# Mutating a nanobody against a bacterial DUF1844 domain-containing protein

The target, a DUF1844 domain-containing protein: MSETRDEGKEPINERDLFLGLVQSFQAAAMQQMGKVMNPFTEKIERDMAQAKLSIEMLEMLKTRTSGNLTGQEARFLNHVLTELRLNYVAESERGEGEAAKESGTPEDRKNPAKPEGPA

The starting nanobody, numbered sequentially along its chain: QVQLQESGGGLVQAGGSLRLSCTTSGFRLIDLPNSWFRQAPGEEREFVGAIEPFGIGTYYADSVKGRFTISRDNAKNTFYLQMNSLKTEDTAVYYCAAHKFRALLGGYETYWGQGTQVTVSS

Backbone model:
Amino acid sequence: MSETRDEGKEPINERDLFLGLVQSFQAAAMQQMGKVMNPFTEKIERDMAQAKLSIEMLEMLKTRTSGNLTGQEARFLNHVLTELRLNYVAESERGEGEAAKESGTPEDRKNPAKPEGPA
Amino acid sequence: QVQLQESGGGLVQAGGSLRLSCTTSGFRLIDLPNSWFRQAPGEEREFVGAIEPFGIGTYYADSVKGRFTISRDNAKNTFYLQMNSLKTEDTAVYYCAAHKFRALLGGYETYWGQGTQVTVSS
């Protein structure tokens, strides 16, 4: 047992909550830039305006948390922002309409939902 | 180790209601998108609905909008599918899922429950 808080319910660790929030915006931005298939619709869908907003939220978060992050938290956030900025520039140069027409159907891409449940 | 387990399936008459539960472990519900899918015999699995992390929102397939509602209880690590006004076409095995973003793998890794049968009789 690595922790001994009441076994009935563990409170959410703030570090894990912060990292989870950063990952949520990372995933949203990548999906909105058309770099990742939407796991619900099973399509590549692009909205570069929304992607910019997702990145801006993370930049705001970095500013508002300055001086209050652990080294791990700061490194992760900076890594995510660097990746997203590079992808945003590259995707902005491609044009908006082609991702929605790419492949045409989700059957040409691996469906993350398999017909059988987990093992 | 991420695990999901559905419960609450069964036989119900058309027009009735049923509530499915998905109990999870190995992740926090607030951190990942969570979803319900269903698969009828001989059909491809279809999306039913999802709840985004951090209270961002919910999404539903057009075929279930207004009849089905997803909710979660973070304290119990459980999320739900409330199904109202059921139709015979809702008969399927229902699966819950959690979607973990894997930047290095280029997308989401999806973890599935084992499925629970819902049968809607006329």
């Amino acid at each position: 047992m690595s922790e001994t808080r009441d076994e009935g319910k563990e409170p959410i660790n703030e570090r894990d909550l912060f990292l989870g929030l950063v990952q949520s915006f990372q995933a949203a931005a990548m999906q909105q830039m058309g770099k990742v298939m939407n796991p619900f619709t099973e399509k590549i869908e692009r909205d570069m305006a929304q992607a910019k907003l997702s990145i801006e939220m993370l930049e705001m978060l970095k500013t508002r948390t300055s001086g209050n992050l652990t080294g791990q938290e700061a490194r992760f956030l900076n890594h995510v922002l660097t990746e997203l900025r590079l992808n945003y520039v590259a995707e902005s140069e491609r044009g908006e309409g082609e991702a929605a027409k790419e492949s045409g159907t989700p059957e040409d891409r691996k469906n993350p939902a398999k017909p059988e449940g987990p093992a | 180790q991420v695990q999901l387990q559905e419960s609450g399936g069964g036989l119900v008459q058309a027009g009735g209601s049923l509530r499915l539960s998905c109990t999870t472990s190995g992740f926090r519900l607030i951190d990942l998108p969570n979803s319900w899918f269903r698969q009828a015999p001989g059909e491809e699995r279809e999306f039913v609905g999802a709840i985004e992390p951090f209270g961002i929102g919910t999404y539903y397939a057009d075929s279930v909008k207004g009849r089905f509602t997803i909710s979660r209880d973070n304290a119990k690590n459980t999320f739900y599918l409330q199904m109202n006004s059921l139709k015979t076409e809702d008969t399927a095995v229902y699966y819950c899922a959690a979607h973990k973003f894997r930047a290095l793998l280029g997308g989401y890794e999806t973890y599935w429950g084992q499925g629970t049968q819902v049968t809607v009789s006329s």

All structures and binding changes were predicted and scored by computer, not measured at the bench.

## Step 1: Ile30 to Arg, Asp31 to Gln, Glu52 to Asp

The nanobody received arginine in place of Ile30, glutamine in place of Asp31 and aspartate in place of Glu52. In CDR1, Ile30 had grazed target Ile12 and Asp31 had no stable partner; in CDR2, Glu52 had rested against target Phe40.

The variant underperformed in silico, so the starting design remained the current lead. It could not be placed reliably on the target, and no single mutation could be blamed.

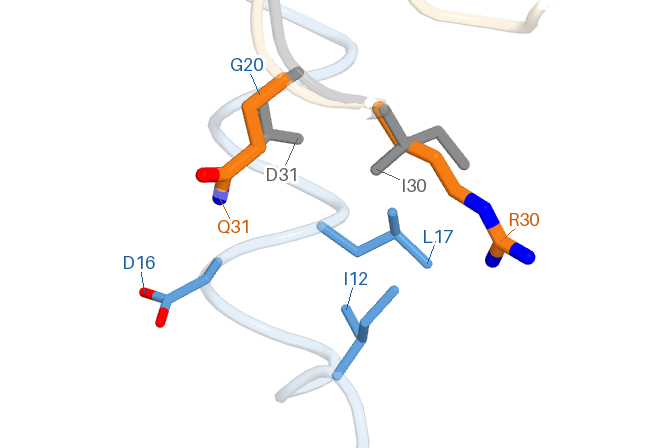
Arg30 and Gln31 overlaid on the earlier pose near target Ile12, Asp16, Leu17 and Gly20, with old side chains gray, new ones orange and target residues blue. The close-ups each come from a single predicted structure, whose polar contacts are dashed; a bond that most other predictions lack is treated as absent in the text.

## Step 2: Arg28 to His, Phe54 to Met, Thr110 to Asn

This step put histidine in place of Arg28, methionine in place of Phe54 and asparagine in place of Thr110. Arg28 (CDR1) had touched target Ile12 and formed a salt bridge with target Asp16. Phe54 (CDR2) had covered target Leu17 and Gly20, while Thr110 (CDR3) made no lasting contact.

The combination was inferior by the score and was dropped. Its pose was uncertain, but histidine, shorter and mostly uncharged, would probably sustain the salt bridge poorly.

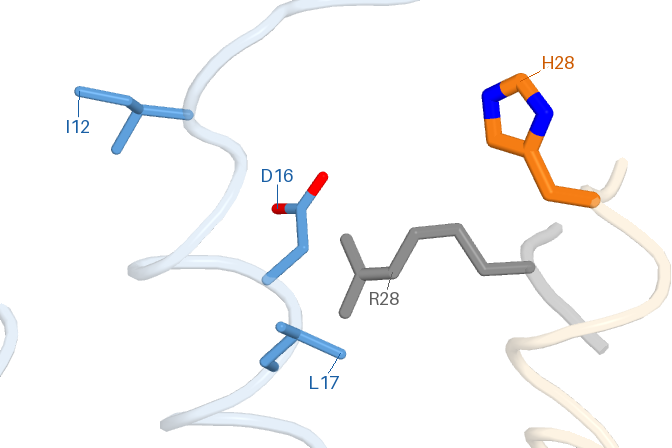
Histidine in place of Arg28, with target Ile12, Asp16 and Leu17.

## Step 3: Ile56 to Phe

CDR2 received phenylalanine in place of Ile56, which had no consistent contact with the target.

The mutation was predicted to boost binding and entered the current lead. The nanobody shifted, and Phe56 settled against target Leu21. A hydrophobic side chain without isoleucine's branch next to the backbone may fit more easily beside this helix.

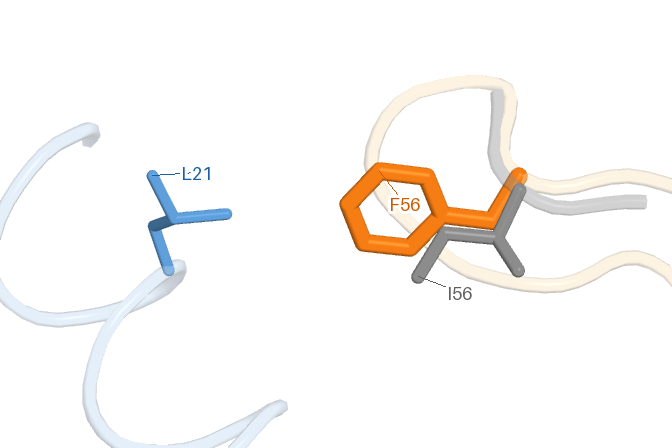
Phenylalanine in place of Ile56, with target Leu21.

## Step 4: Gly106 to Leu

In CDR3, leucine went in place of Gly106, which had brushed target Lys35 and Val36.

The change was predicted to be tolerated, without advantage, and was not kept. In an altered pose, Leu106 only skimmed target Met30, Lys35 and Val36, while Phe56 gained contact with target Phe25. The leucine may have buried too little surface to matter.

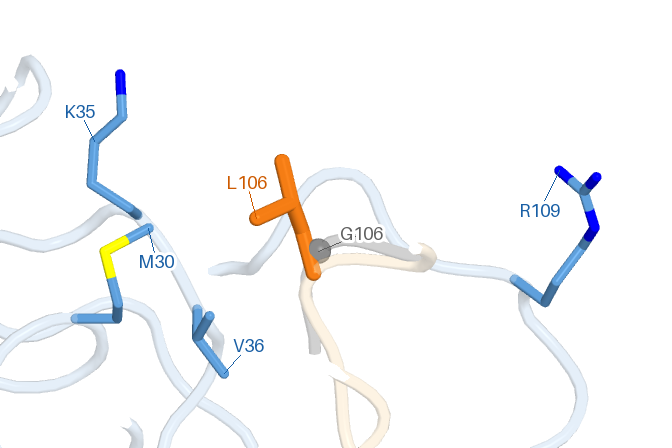
Leucine in place of Gly106, with target Met30, Lys35, Val36 and Arg109.

## Step 5: Arg28 to Gln, Phe54 to Val

This variant carried glutamine in place of Arg28 and valine in place of Phe54. In the current lead, Arg28 paired with target Asp16, and Phe54 lay against target Gly20 and Leu21.

Predicted binding diminished sharply, and both mutations were discarded. No dependable pose emerged. Glutamine lacks the charge for a salt bridge and valine covers less surface than a ring, so either loss could have contributed.

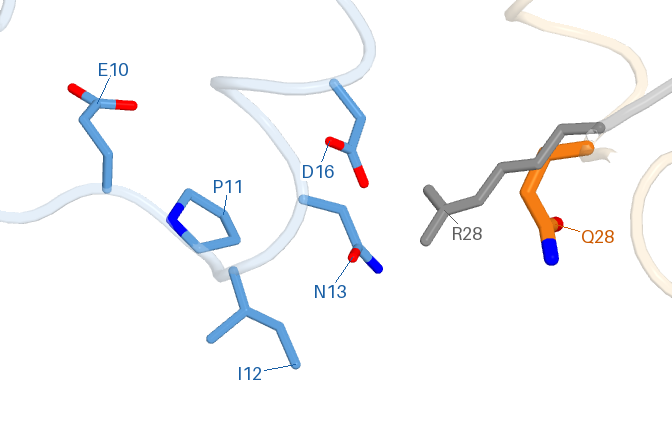
Glutamine in place of Arg28, with target Glu10, Pro11, Ile12, Asn13 and Asp16.

## Step 6: Phe54 to Thr, His99 to Tyr

Next came threonine in place of Phe54 and tyrosine in place of His99. Phe54 had covered target Gly20 and Leu21; His99, in CDR3, had leaned on target Pro39 and Phe40.

By the score, the pair was far inferior and was set aside. Its position on the target was unresolved. Small, polar threonine may have suited the hydrophobic patch poorly, or tyrosine may have crowded the target loop.

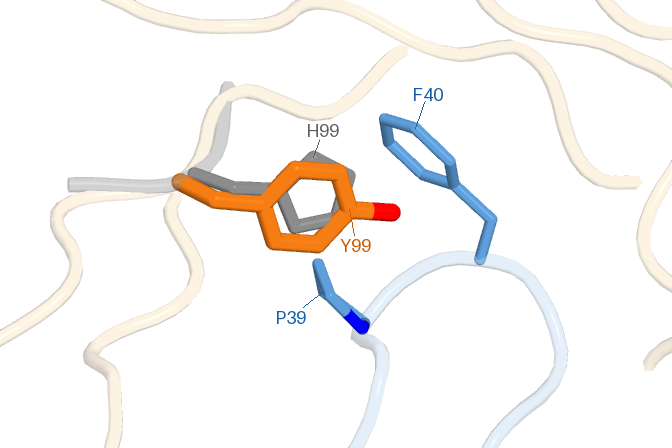
Tyrosine in place of His99, overlaid on the earlier pose with target Pro39 and Phe40.

## Step 7: Pro53 to Leu

The sole mutation was leucine in place of Pro53, a CDR2 residue in faint contact with target Ser24.

It was predicted to be severely damaging, so proline stayed. No reliable pose was found, and so faint a contact hardly explained the loss. Proline restricts the backbone and may have held the neighboring Phe54 in position.

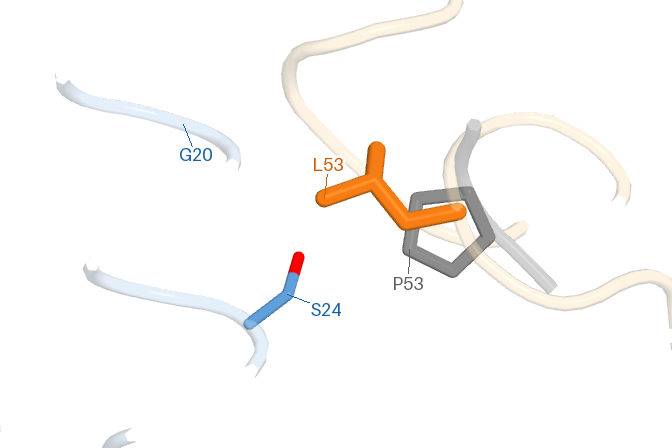
Leucine in place of Pro53, overlaid on the earlier pose with target Gly20 and Ser24.

## Step 8: Gly106 to Leu, Gly107 to Lys

CDR3 received leucine in place of Gly106 and lysine in place of Gly107. Both glycines had grazed target Val36, and the first also target Lys35.

This variant greatly outperformed the current lead in silico and replaced it. With the nanobody repositioned, Leu106 packed against target Met30 and Val36, while Lys107 merely brushed the latter. Phe54 gained target Ser24, and Phe101 lost target Gln23. Since Leu106 alone had been neutral, replacing Gly107 mattered, by itself or together with the leucine. Removing a flexible glycine may have steadied the loop.

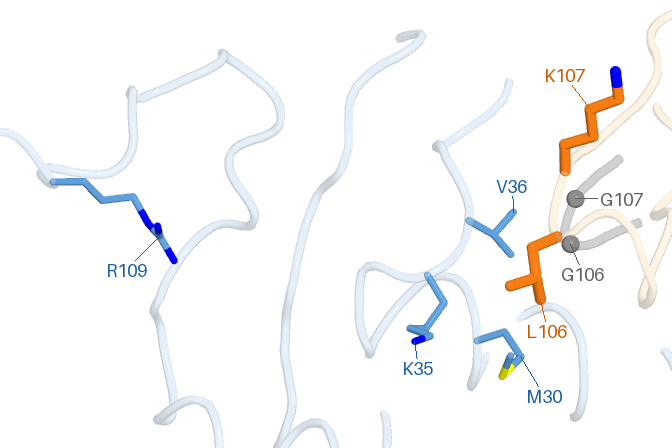
Leucine and lysine in place of Gly106 and Gly107, with target Met30, Lys35, Val36 and Arg109.

## Step 9: Leu29 to Ile, Leu32 to Thr, Phe101 to Tyr

This step put isoleucine in place of Leu29, threonine in place of Leu32 and tyrosine in place of Phe101. Neither CDR1 leucine had a stable target partner; Phe101, in CDR3, lay across target Gln26, Ala27 and Val36.

The trio was predicted to be advantageous and was carried forward. Tyr101 kept the same partners, and Ile29 and Thr32 made no lasting contact. As the pose moved, Ile30 lost its packing with target Leu17, and Leu106 with target Met30. These contacts did not explain the gain.

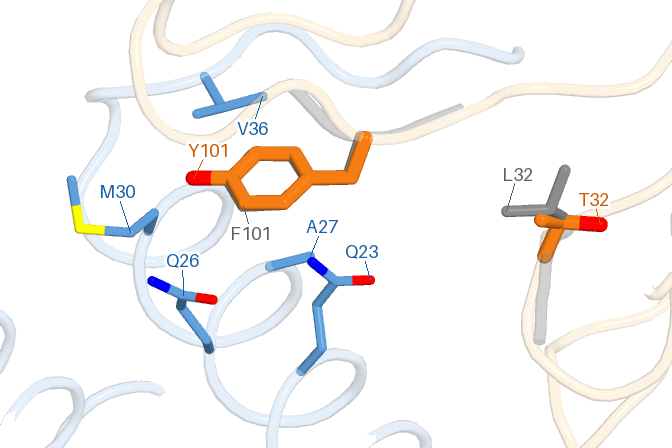
The Tyr101 and Thr32 mutations, with the old binder overlaid on the new pose near target Gln23, Gln26, Ala27, Met30 and Val36.

## Step 10: Phe27 to Tyr, Ser35 to Arg, Lys107 to His

The mutations were tyrosine in place of Phe27, arginine in place of Ser35 and histidine in place of Lys107. In CDR1, Phe27 had skimmed target Arg5 and Ser35 sat against target Phe40; Lys107 had brushed target Val36.

The variant underperformed badly in silico and was dropped. It had no trustworthy pose. One possibility is that long, charged arginine could not fit where serine met the target's ring.

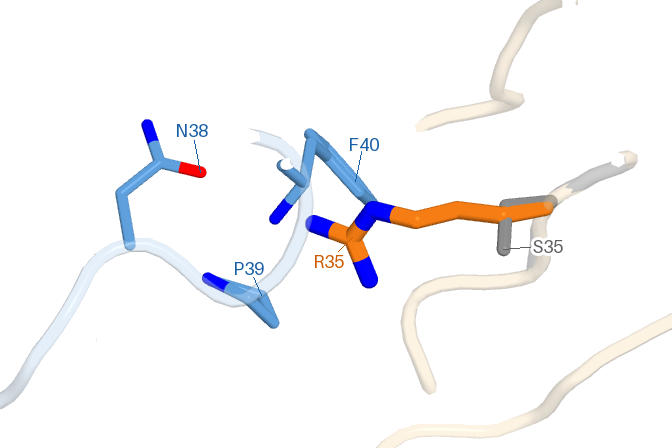
Arginine in place of Ser35, overlaid on the earlier pose with target Asn38, Pro39 and Phe40.

## Step 11: Arg28 to Pro, Asp31 to Phe, Phe54 to Leu

Here proline stood in place of Arg28, phenylalanine in place of Asp31 and leucine in place of Phe54. Arg28 had paired with target Asp16, Asp31 had touched target Gly20, and Phe54 had spanned target Gly20, Leu21 and Ser24.

Together they were predicted to diminish binding, and none was kept. In a shifted pose, Pro28 met target Ile12, Phe31 covered target Leu17, Gly20 and Leu21, and Tyr108 hydrogen-bonded to target Gln31. However, Leu54 held only target Leu21, Pro53 lost target Ser24, and Phe56 lost target Leu21. The new contacts apparently could not offset the missing salt bridge and reduced CDR2 packing.

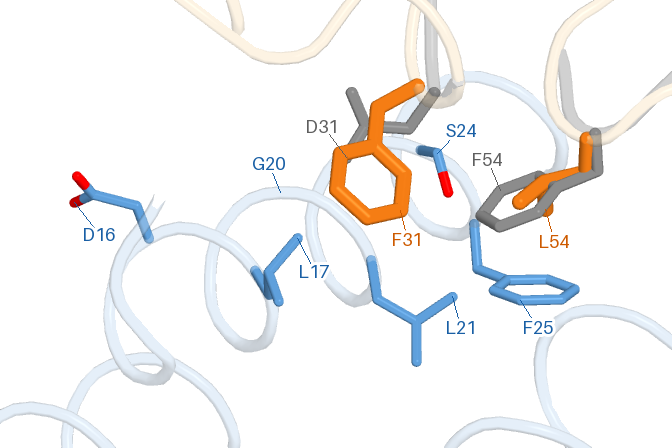
The Phe31 and Leu54 mutations, with the old binder overlaid on the new pose near target Leu17, Gly20, Leu21 and Ser24.

## Step 12: Phe54 to Leu, Phe56 to Gly, Tyr101 to Phe

This variant had leucine in place of Phe54, glycine in place of Phe56 and phenylalanine in place of Tyr101. Between them, the CDR2 rings had covered target Gly20, Leu21 and Ser24; Tyr101 had contacted target Gln26, Ala27 and Val36.

It was markedly inferior by the score, and the current lead stood. After a change of pose, Leu54 retained only target Leu21, Gly56 had no stable partner, and Pro53 lost target Ser24. Phe101 added target Gln23, and Leu106 regained target Met30, so thinner CDR2 packing seemed the likelier cause.

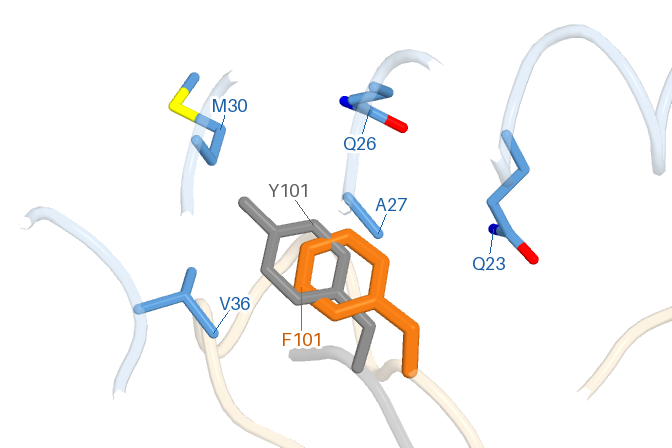
Phenylalanine in place of Tyr101, with target Gln23, Gln26, Ala27, Met30 and Val36.

## Step 13: Lys107 to Val

Valine was tried in place of Lys107, which had only light contact with target Val36.

The two designs were comparable by the score, and lysine stayed. Although the pose moved, Val107 made the same marginal contact, suggesting that positive charge was unnecessary here.

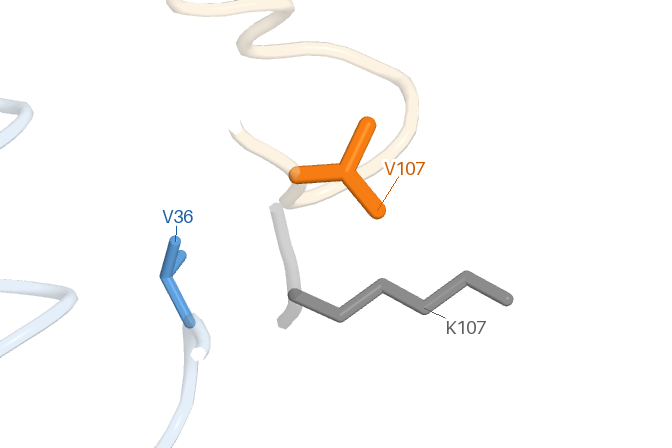
Valine in place of Lys107, with target Val36.

## Step 14: Phe56 to Leu

CDR2 received leucine in place of Phe56, whose ring had rested on target Leu21.

Predicted binding was essentially unchanged, and the mutation was not adopted. The nanobody shifted, leaving Leu56 just grazing target Phe25. Neither the ring nor its packing therefore seemed essential, and the contacts did not explain why leucine served where isoleucine had done less well.

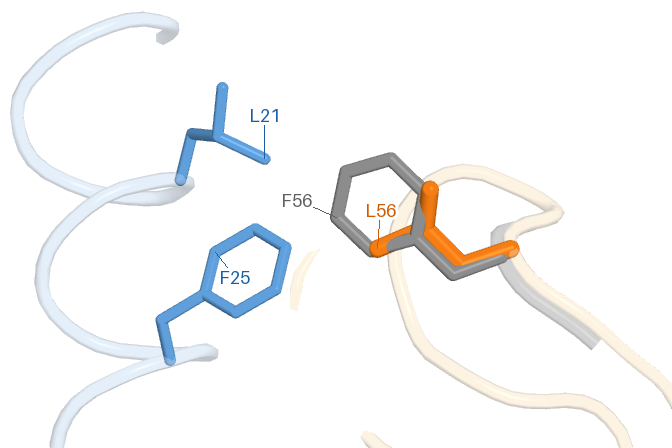
Leucine in place of Phe56, with the old binder overlaid on the new pose near target Leu21 and Phe25.

## Step 15: Tyr59 to Asn

This step put asparagine in place of Tyr59, a CDR2 residue lying against target Phe40.

The variant performed on a par with the current lead in silico, and tyrosine was retained. Asn59 scarcely reached target Phe40, but the other nanobody residues around that ring may have sufficed.

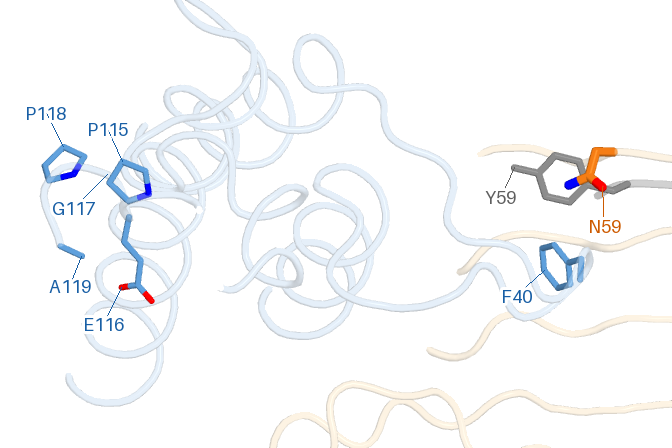
Asparagine in place of Tyr59, with target Phe40 and Pro115 through Ala119.

## Step 16: Phe27 to Tyr, Tyr101 to Gln

Tyrosine went in place of Phe27, and glutamine in place of Tyr101. Phe27 had lightly touched target Arg5, while Tyr101 had covered target Gln26, Ala27 and Val36.

The pair was predicted to be highly damaging and was discarded. No convincing pose emerged. Flexible, polar glutamine may have been a poor substitute for a broad ring, but Tyr27, also present in step 10, could not be cleared of blame.

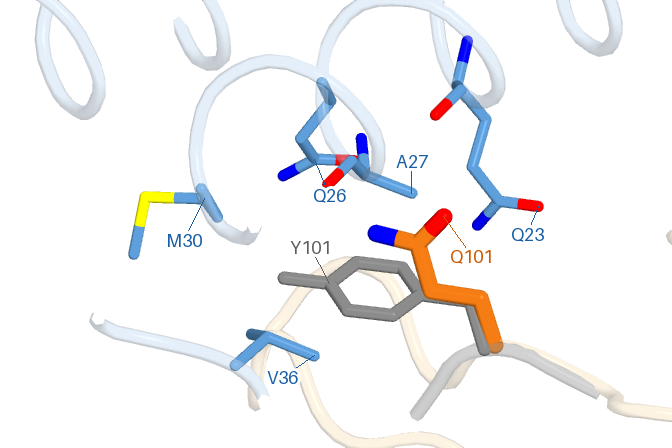
Glutamine in place of Tyr101, overlaid on the earlier pose with target Gln23, Gln26, Ala27, Met30 and Val36.

## Step 17: Arg28 to Pro, Thr32 to Leu, Phe54 to Leu

The nanobody received proline in place of Arg28, leucine in place of Thr32 and leucine in place of Phe54. Arg28 had bridged to target Asp16, Thr32 had no regular partner, and Phe54 had spanned target Gly20, Leu21 and Ser24.

In silico, the variant underperformed by a wide margin and was not kept. The pose changed, with neither Pro28 nor Leu32 engaging the target consistently. Leu54 touched only target Leu21, and Pro53 lost target Ser24. As in step 11, losing both the salt bridge and helix coverage was a plausible cause.

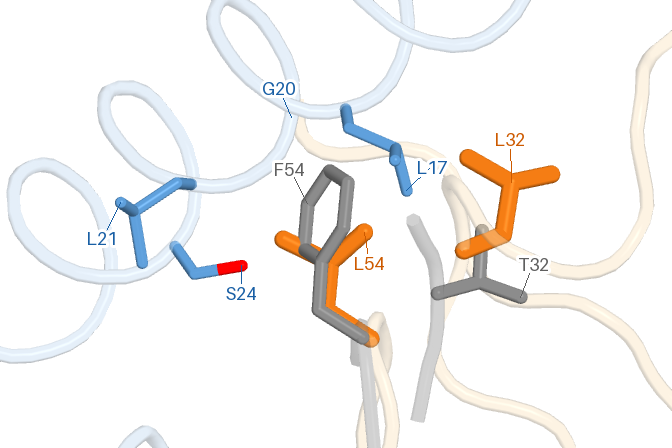
Leucines in place of Phe54 and Thr32, with target Leu17, Gly20, Leu21 and Ser24.

## Step 18: Lys107 to Ala

CDR3 received alanine in place of Lys107, which had skimmed target Val36.

The mutation was predicted to be tolerated but brought no gain, so the current lead stood. In an adjusted pose, Ala107 kept that light touch and Ile30 regained target Leu17. With lysine, valine and alanine about equivalent, what counted here was probably the absence of glycine.

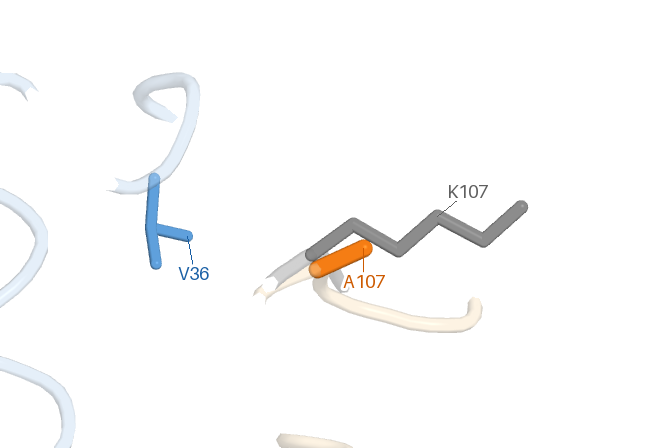
Alanine in place of Lys107, with target Val36.

## The final design

The best design came from step 9 and was far superior to the start by the score. It carried Ile29, Thr32, Phe56, Tyr101, Leu106 and Lys107, and its interface was predicted with confidence.

Its sequence: QVQLQESGGGLVQAGGSLRLSCTTSGFRIIDTPNSWFRQAPGEEREFVGAIEPFGFGTYYADSVKGRFTISRDNAKNTFYLQMNSLKTEDTAVYYCAAHKYRALLLKYETYWGQGTQVTVSS

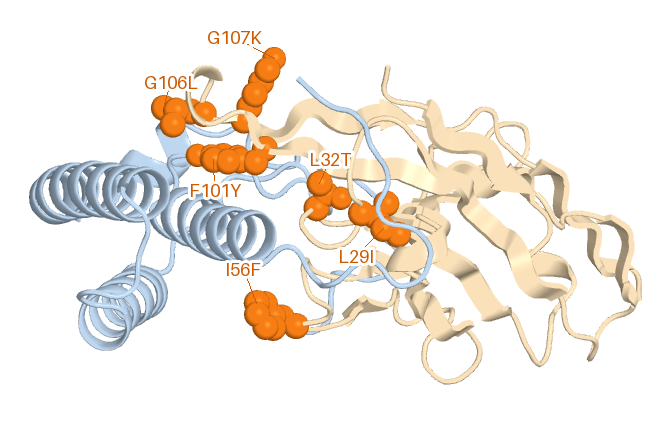
The whole final complex, with the target pale blue, the nanobody pale orange and side chains that differ from the start as orange spheres.

## What this target wants from a binder

Against the target's helical Gly20, Leu21 and Ser24, the predictions favored a broad ring at nanobody position 54, proline at 53, and phenylalanine or leucine at 56. They also favored keeping Arg28 opposite target Asp16. Every variant lacking Arg28 or Phe54 underperformed, although neither was mutated alone.

Around target Val36, the predictions favored an aromatic residue at nanobody position 101 and leucine at 106, combined with lysine, valine or alanine at 107.

Target Phe40 was surrounded by nanobody Pro33, Ser35, Phe47, Ala50, Tyr59 and His99, of which Tyr59 appeared replaceable. The predictions argued against bulkier residues at 35 and 99, smaller ones at 54 and loss of the ring at 101, though that evidence came from combined mutations. The most direct warnings were against leucine at 53, isoleucine at 56 and glycine at 107.